The target was the ATP-dependent Clp protease adaptor ClpS from a Bacteroidales bacterium: MKTSPKKQENIHISNRTEHCLILHNDSKNTFEFIIESLVDLCHHDPYQASQCALIAHYKGKCDIKKGMLEDLELLVKSFNKRGIVVTIE

The starting binder was a nanobody, numbered here sequentially along its chain: QVQLVESGGGLVQAGGSLRLSCVVSGSSFSLHTYGWYRQAPGKQRELVAAITSGGYTFYVDSVKGRFTISKDNAKKTVYLQMNSLKPEDTADYFCNLILRIDADSGVWGQGTQVTVSS

Computed backbone of the complex, before any changes:
Amino acid sequence: MKTSPKKQENIHISNRTEHCLILHNDSKNTFEFIIESLVDLCHHDPYQASQCALIAHYKGKCDIKKGMLEDLELLVKSFNKRGIVVTIE
Amino acid sequence: QVQLVESGGGLVQAGGSLRLSCVVSGSSFSLHTYGWYRQAPGKQRELVAAITSGGYTFYVDSVKGRFTISKDNAKKTVYLQMNSLKPEDTADYFCNLILRIDADSGVWGQGTQVTVSS
């Protein structure tokens, strides 16, 4: 029986969809600070962090982590606290 | 003040090789990220390769396996070794100190022309 939409019974409908955290280019942060933050917050190794930062430089944005919406929302707060522009898609 | 001077361009036949050099004046060479970009006539300048302060490299798909970026901290020089050159690699090549993740940030050199004939 499908109840209305407070999500307790169907908790996984939207939350089962993998979401993506997107790093955007910006004019405020140094390249090295972005790399350091990817290592600190996303646990990228230095190679992966460098690739992500350079893809964002080259293409304007880069997928940096996939996961559940709730986990990514916490990361958005952490990046925003550092002044780094990220979004969830 | 930072200045970048590119050299090593020229005319080369398809399949050939060239090595570009970018001599950087100023302090703190080893602390920066550098990129090689190219611009063909009528096209936007595009990234080709980059090297971070930590020595990690990046290449766009069209040059992977053919081009190698490197640096020599003692000589304050960034290199682009270009092998297996194709006519579509013909462009002005520019060195850039990438200061911010923003595509238009940083300090640019004057460029060096690479022409690849068939």

The site combined a target loop, Asn25 to Thr30, with helical stretches spanning Phe31 to Ile35 and Pro46 to Tyr58. The nanobody's CDR3 met the loop, while CDR2 and the framework lay along the helical surface. All structures and binding effects here were computed, not measured, and may be mistaken. Each round altered the parent, the best design so far.

Round one paired L31F in CDR1 with I101E in CDR3. The binder's Leu31 had grazed target Glu32, while its Ile101 nestled among target residues including Asn25, Asp26, Phe31 and His57. The pair was predicted to be harmful, and no reliable binding mode emerged. Burying a charge beside an aspartate may have been costly, though neither substitution was tested alone.

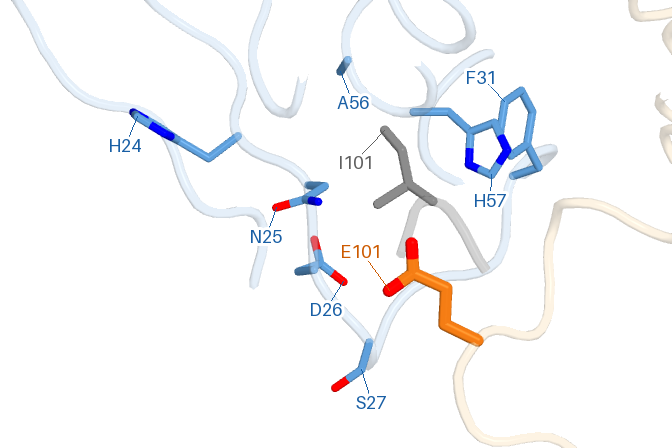
I101E laid onto the parent's pose near target Asp26, Phe31 and His57, with the old side chain gray, the new one orange and target residues blue. These views use one predicted model apiece and draw its polar contacts as dashes; the discussion ignores those that don't recur across predictions.

Next came F58R and R100V. In CDR2, Phe58 had rested against target Leu54, Ile55 and Tyr58; in CDR3, Arg100 lay along target Ser27 and Lys28. Together they were computed to be strongly unfavorable, leaving the pose uncertain. Arginine probably suited that hydrophobic patch poorly, but valine may have shared the blame.

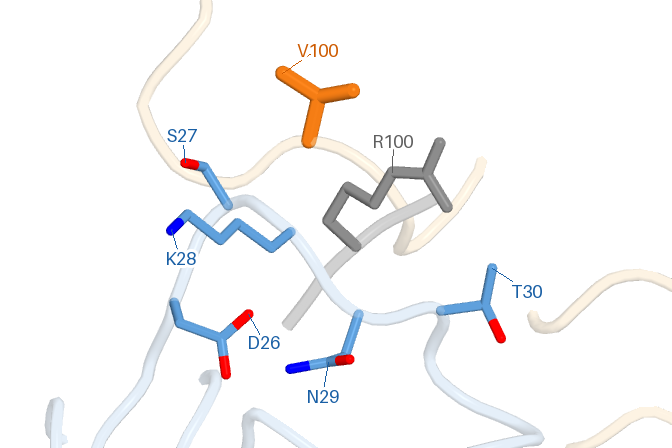
R100V laid onto the parent's pose beside the target loop from Asp26 to Thr30.

Round three made a single substitution, F58V, at the ring covering target Leu54, Ile55 and Tyr58. The prediction was that it did harm. No dependable pose remained, perhaps because valine, although hydrophobic, was too short to span the patch.

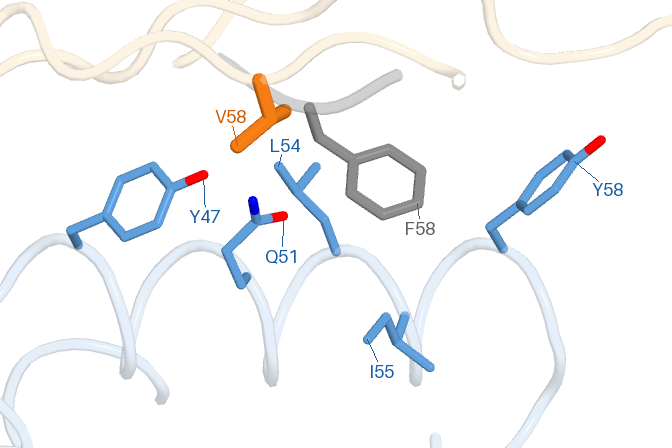
F58V with target Leu54, Ile55 and Tyr58.

In CDR1, T33A replaced a threonine that touched target Phe31 and hydrogen-bonded to Glu32. This was predicted to be harmless, and the parent stayed. Alanine kept the Phe31 contact without the hydrogen bond, suggesting that the bond contributed little.

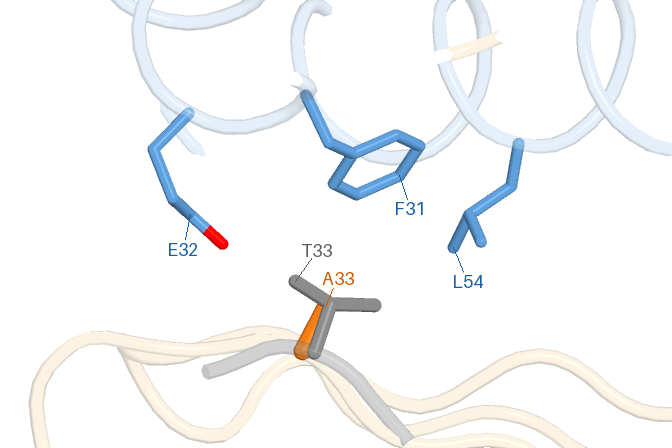
T33A with target Phe31, Glu32 and Leu54.

Round five changed that threonine with T33R and added D102P in CDR3, where Asp102 had touched target Ser27 and made a backbone hydrogen bond with Asp26. The combination was computed to be very unfavorable, with no trustworthy pose. Arginine's bulk or proline's rigid backbone, which lacks an amide hydrogen, could have been responsible.

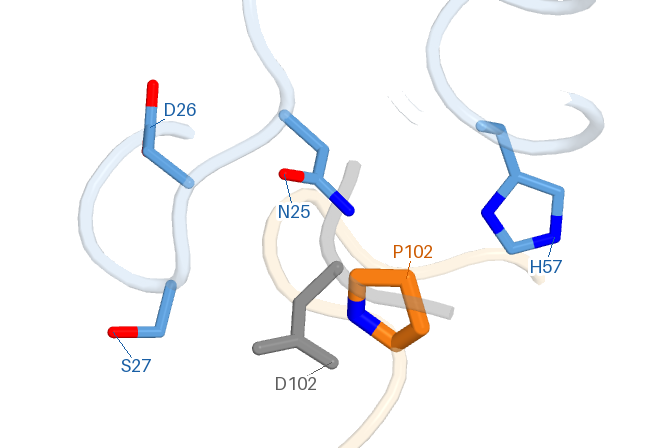
D102P laid onto the parent's pose near target Asn25, Asp26 and Ser27.

T33E then came with T52A in CDR2. The binder's Thr33 had faced target Phe31 and Glu32, and its Thr52 had brushed Ile35, Ser50 and Leu54. Considerable harm was predicted, and the binder found no settled position. Repulsion between the new glutamate and target Glu32 was one possible cause.

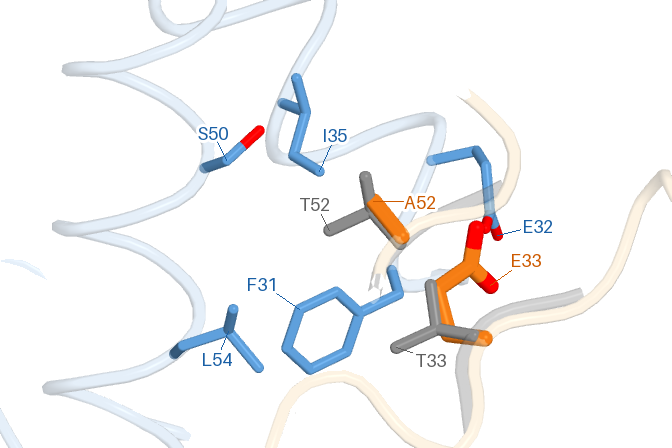
T33E and T52A laid onto the parent's pose near target Phe31, Glu32, Ile35 and Leu54.

Round seven, F58Y, added a hydroxyl to the ring lying on target Leu54, Ile55 and Tyr58. It was computed to be unfavorable, and the pose became doubtful. The patch seemed to want a ring both large and wholly nonpolar.

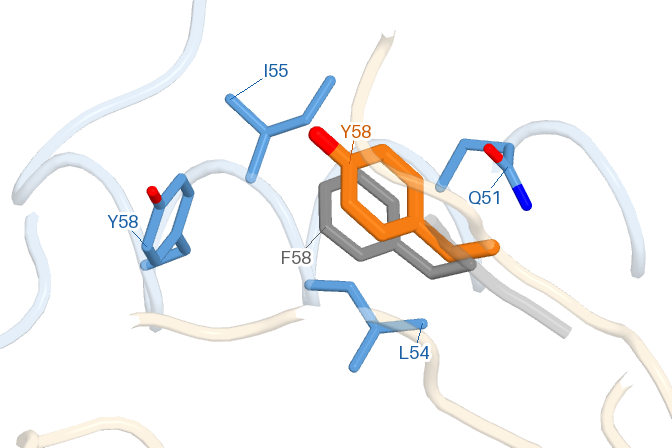
F58Y with target Gln51, Leu54, Ile55 and Tyr58.

In CDR3, I98S replaced an isoleucine in contact with target Phe31 and His57. The substitution was predicted to be harmful. With no credible pose to inspect, the likely explanation was that a small polar residue left those two rings uncovered.

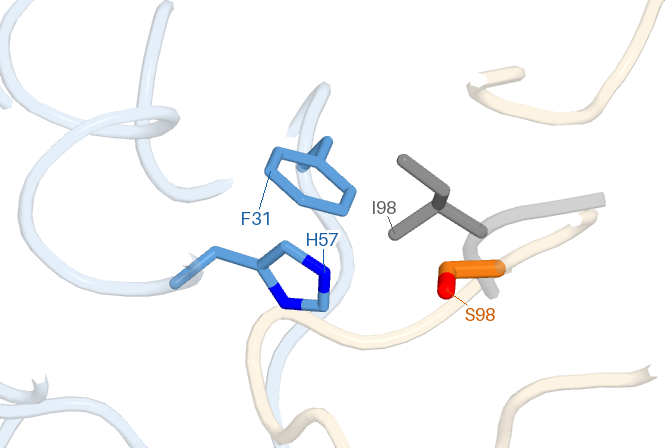
I98S with target Phe31 and His57.

Round nine tried Y56R in CDR2, where tyrosine had leaned on target Pro46 and Tyr47. The computed effect was unfavorable, and the binder's placement was unclear. A flexible, charged side chain may have been a poor partner for that largely nonpolar surface.

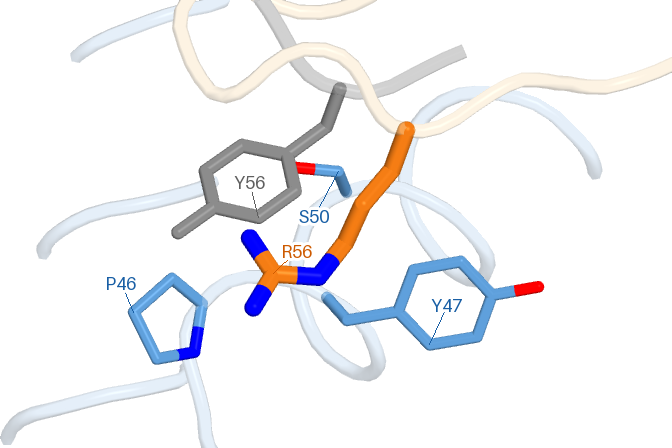
Y56R with target Pro46, Tyr47 and Ser50.

S28D altered a CDR1 serine that had no steady contact with the target. It was predicted to be helpful and became the parent. The aspartate made no steady contact either, but CDR3 shifted, with Asp102 moving its backbone hydrogen bond from target Asp26 to Asn25. The contacts did not explain the gain.

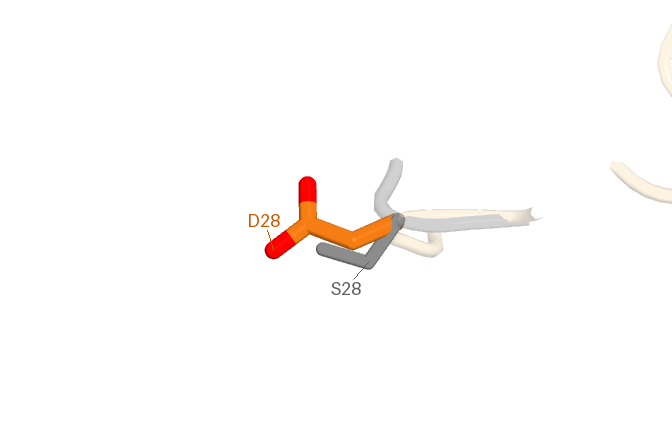
S28D, with no target residue close enough to be drawn.

Round eleven combined S53A in CDR2 with A103S in CDR3. The binder's Ser53 had lightly touched target Glu32, and its Ala103 had skimmed Asn25 and His57. The pair was computed to be favorable, and both were carried forward. The new alanine still only grazed Glu32 and the serine had no steady partner, while the binder's Ile101 gained a backbone hydrogen bond with target Asp26 and its Asp102 lost the one with Asn25. The benefit may have been indirect, and neither substitution could be credited alone.

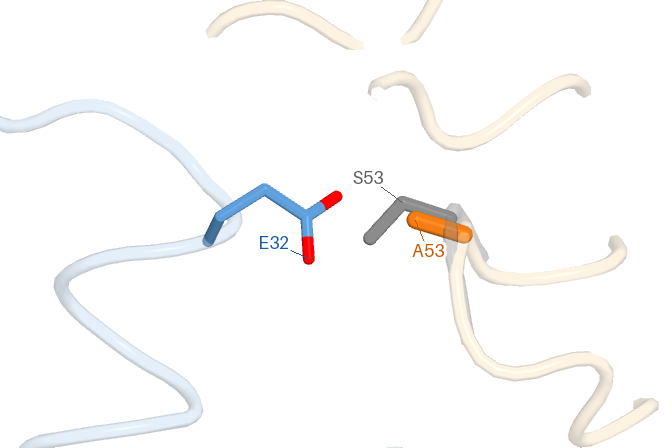
S53A with target Glu32.

I98M followed, at the isoleucine against target Phe31 and His57. Predicted to be helpful, it joined the parent. Methionine kept both contacts. The backbone of the binder's Ala53 gained a hydrogen bond to target Glu32, and Ile101 traded its backbone bond with target Asp26 for one with Asn29. A flexible hydrophobic chain probably covered the rings, as serine could not, while letting the binder settle.

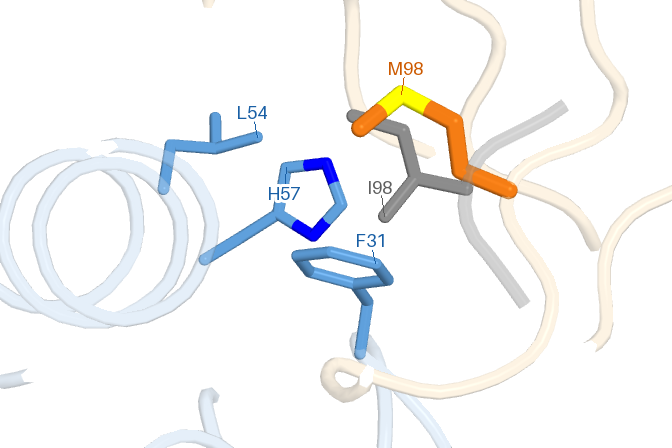
I98M with target Phe31, Leu54 and His57.

Round thirteen tested I101M. The binder's Ile101 by then touched target Asn25, Phe31 and Ile34, and its backbone bonded to Asn29 and His57. The computed effect was neutral, so isoleucine stayed. Methionine preserved all of this and also reached target Asp26, Ala53 and Ala56, suggesting that either hydrophobic chain filled the space adequately.

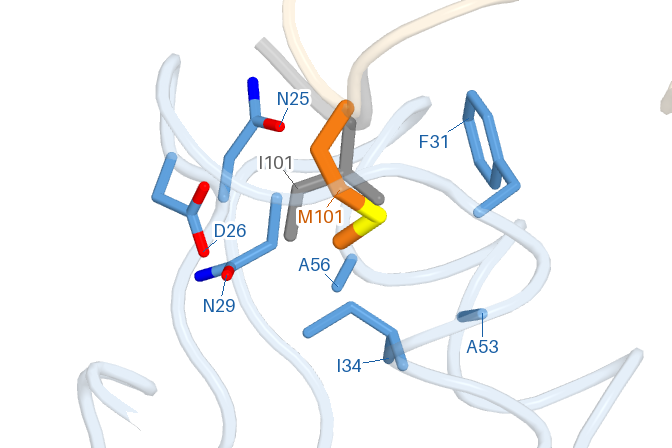
I101M with target Asn25, Asp26, Asn29, Phe31, Ile34, Ala53 and Ala56.

T33R was then made alone, replacing the threonine beside target Phe31 and Glu32. It was predicted to be severely harmful. Arginine kept Phe31 and even formed a salt bridge with Glu32, but the binder's Thr52 lost target Ile35, and its Ala53 lost both its contact and its hydrogen bond with Glu32. Given that alanine had been tolerated, crowding was the likely problem.

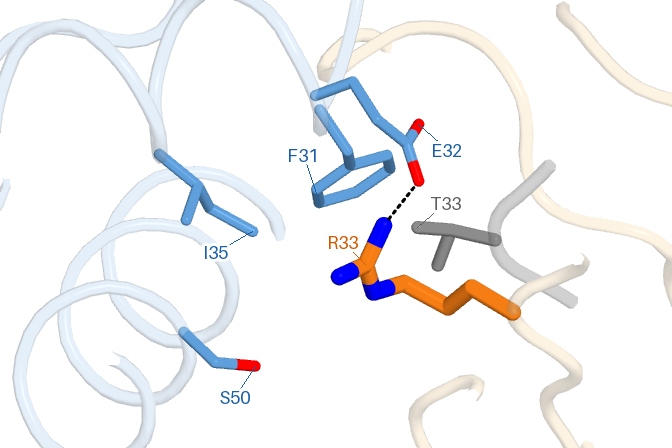
T33R with target Phe31, Glu32, Ile35 and Ser50.

Round fifteen introduced D102H, where the binder's aspartate now only skirted target Asn25, Asp26 and Ser27. The prediction was harmless but no better, and the parent was kept. Histidine lay against Asp26 and Ser27 and made a backbone hydrogen bond with Asp26. Added contact at this polar edge apparently bought little.

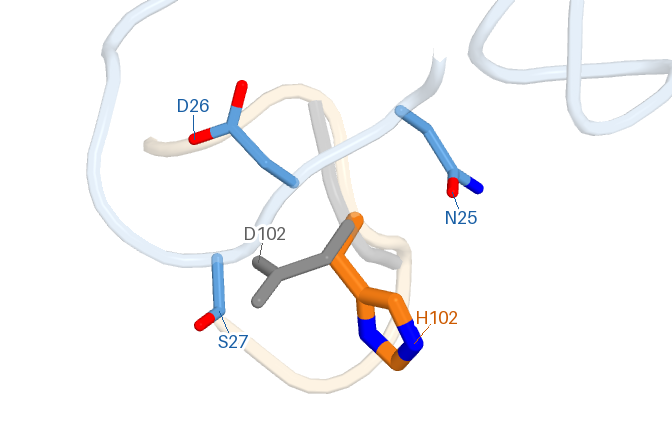
D102H with target Asn25, Asp26 and Ser27.

T33I and S103G came together. The binder's Thr33 had contacted target Phe31 and Glu32, and its Ser103 had just reached His57. The result was computed to be highly unfavorable, and no convincing pose was found. Isoleucine may have crowded position 33, or glycine may have loosened CDR3.

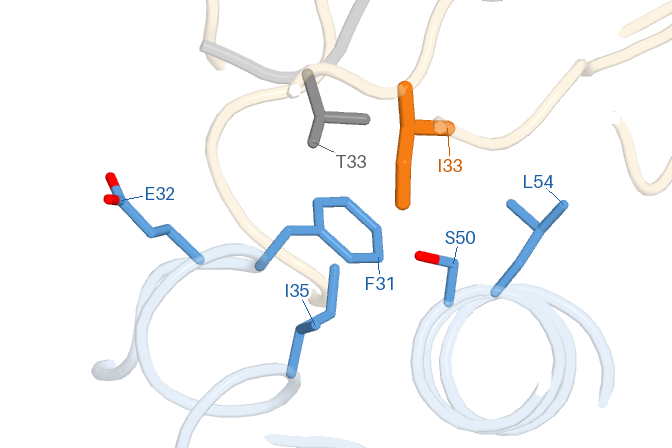
T33I with target Phe31, Glu32, Ile35, Ser50 and Leu54.

Round seventeen made S103P, at the serine that faintly touched target His57. Harm was predicted. Proline only brushed target Asn25 and His57, so the contacts offered no explanation; it may have constrained the CDR3 backbone awkwardly.

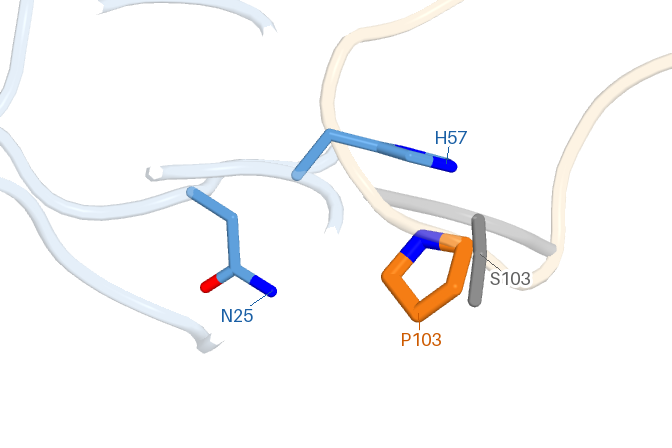
S103P with target Asn25 and His57.

Y56V replaced the binder's tyrosine against target Pro46 and Tyr47. This was predicted to be harmless, and the parent remained. Valine touched target Tyr47 and Ser50, although the binder's Ala53 lost its hold on Glu32. Set beside the arginine result, this suggested that a hydrophobic surface mattered more here than a ring.

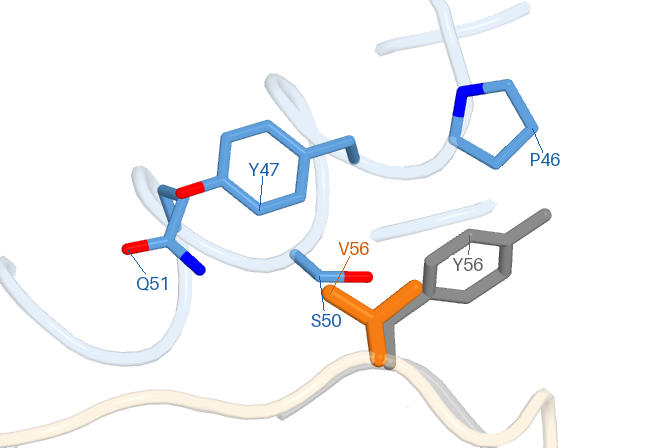
Y56V with target Pro46, Tyr47, Ser50 and Gln51.

Round nineteen paired A53R with M98W. The binder's Ala53 had sat against target Glu32, bonding through its backbone, and its Met98 had covered Phe31 and His57. The pair was computed to be markedly unfavorable, and the pose could not be trusted. Both substitutions added bulk at close contacts, so either might have pushed the proteins apart.

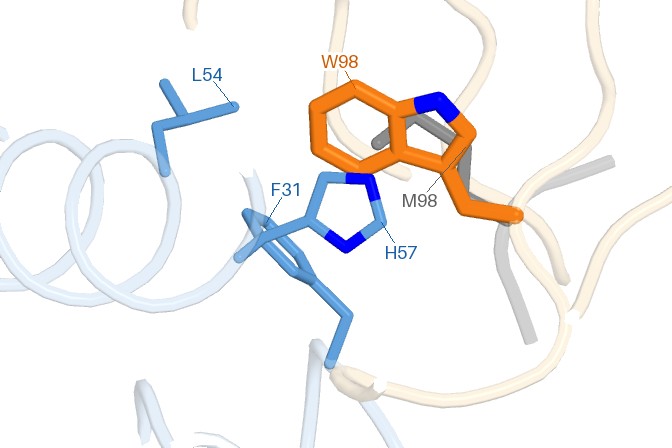
M98W with target Phe31, Leu54 and His57.

The best design was therefore the parent from round twelve, carrying S28D, S53A, I98M and A103S. It was predicted to be far more favorable than the start, with a confidently modelled interface: QVQLVESGGGLVQAGGSLRLSCVVSGSDFSLHTYGWYRQAPGKQRELVAAITAGGYTFYVDSVKGRFTISKDNAKKTVYLQMNSLKPEDTADYFCNLMLRIDSDSGVWGQGTQVTVSS

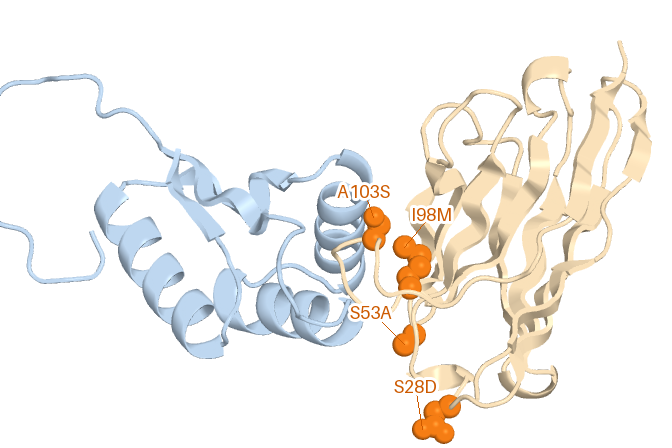
The final complex, with the target pale blue, the binder pale orange and the side chains that differ from the start as orange spheres.

Overall, the predictions favored hydrophobic side chains of the right size. They favored methionine at binder position 98 against target Phe31 and His57, isoleucine or methionine at 101 beside Phe31 and Ile34, phenylalanine at 58 over Leu54 and Ile55, and tyrosine or valine at 56 against Tyr47. Binder position 33 did best with a small residue, threonine or alanine. Asp28 was favored, as were Ala53 and Ser103 as a pair, for less clear reasons.

Around these, the modelled interface used CDR3 backbone hydrogen bonds to target Asn29, Phe31 and His57. It also used framework residues whose replacement went untested: Tyr37 bonded to target His57, and Leu47 and Val60 met target Tyr58. The predictions argued against arginine at binder positions 33 and 56, valine or tyrosine at 58, serine at 98 and proline at 103. They favored a close fit over an extra salt bridge that cost neighboring contacts.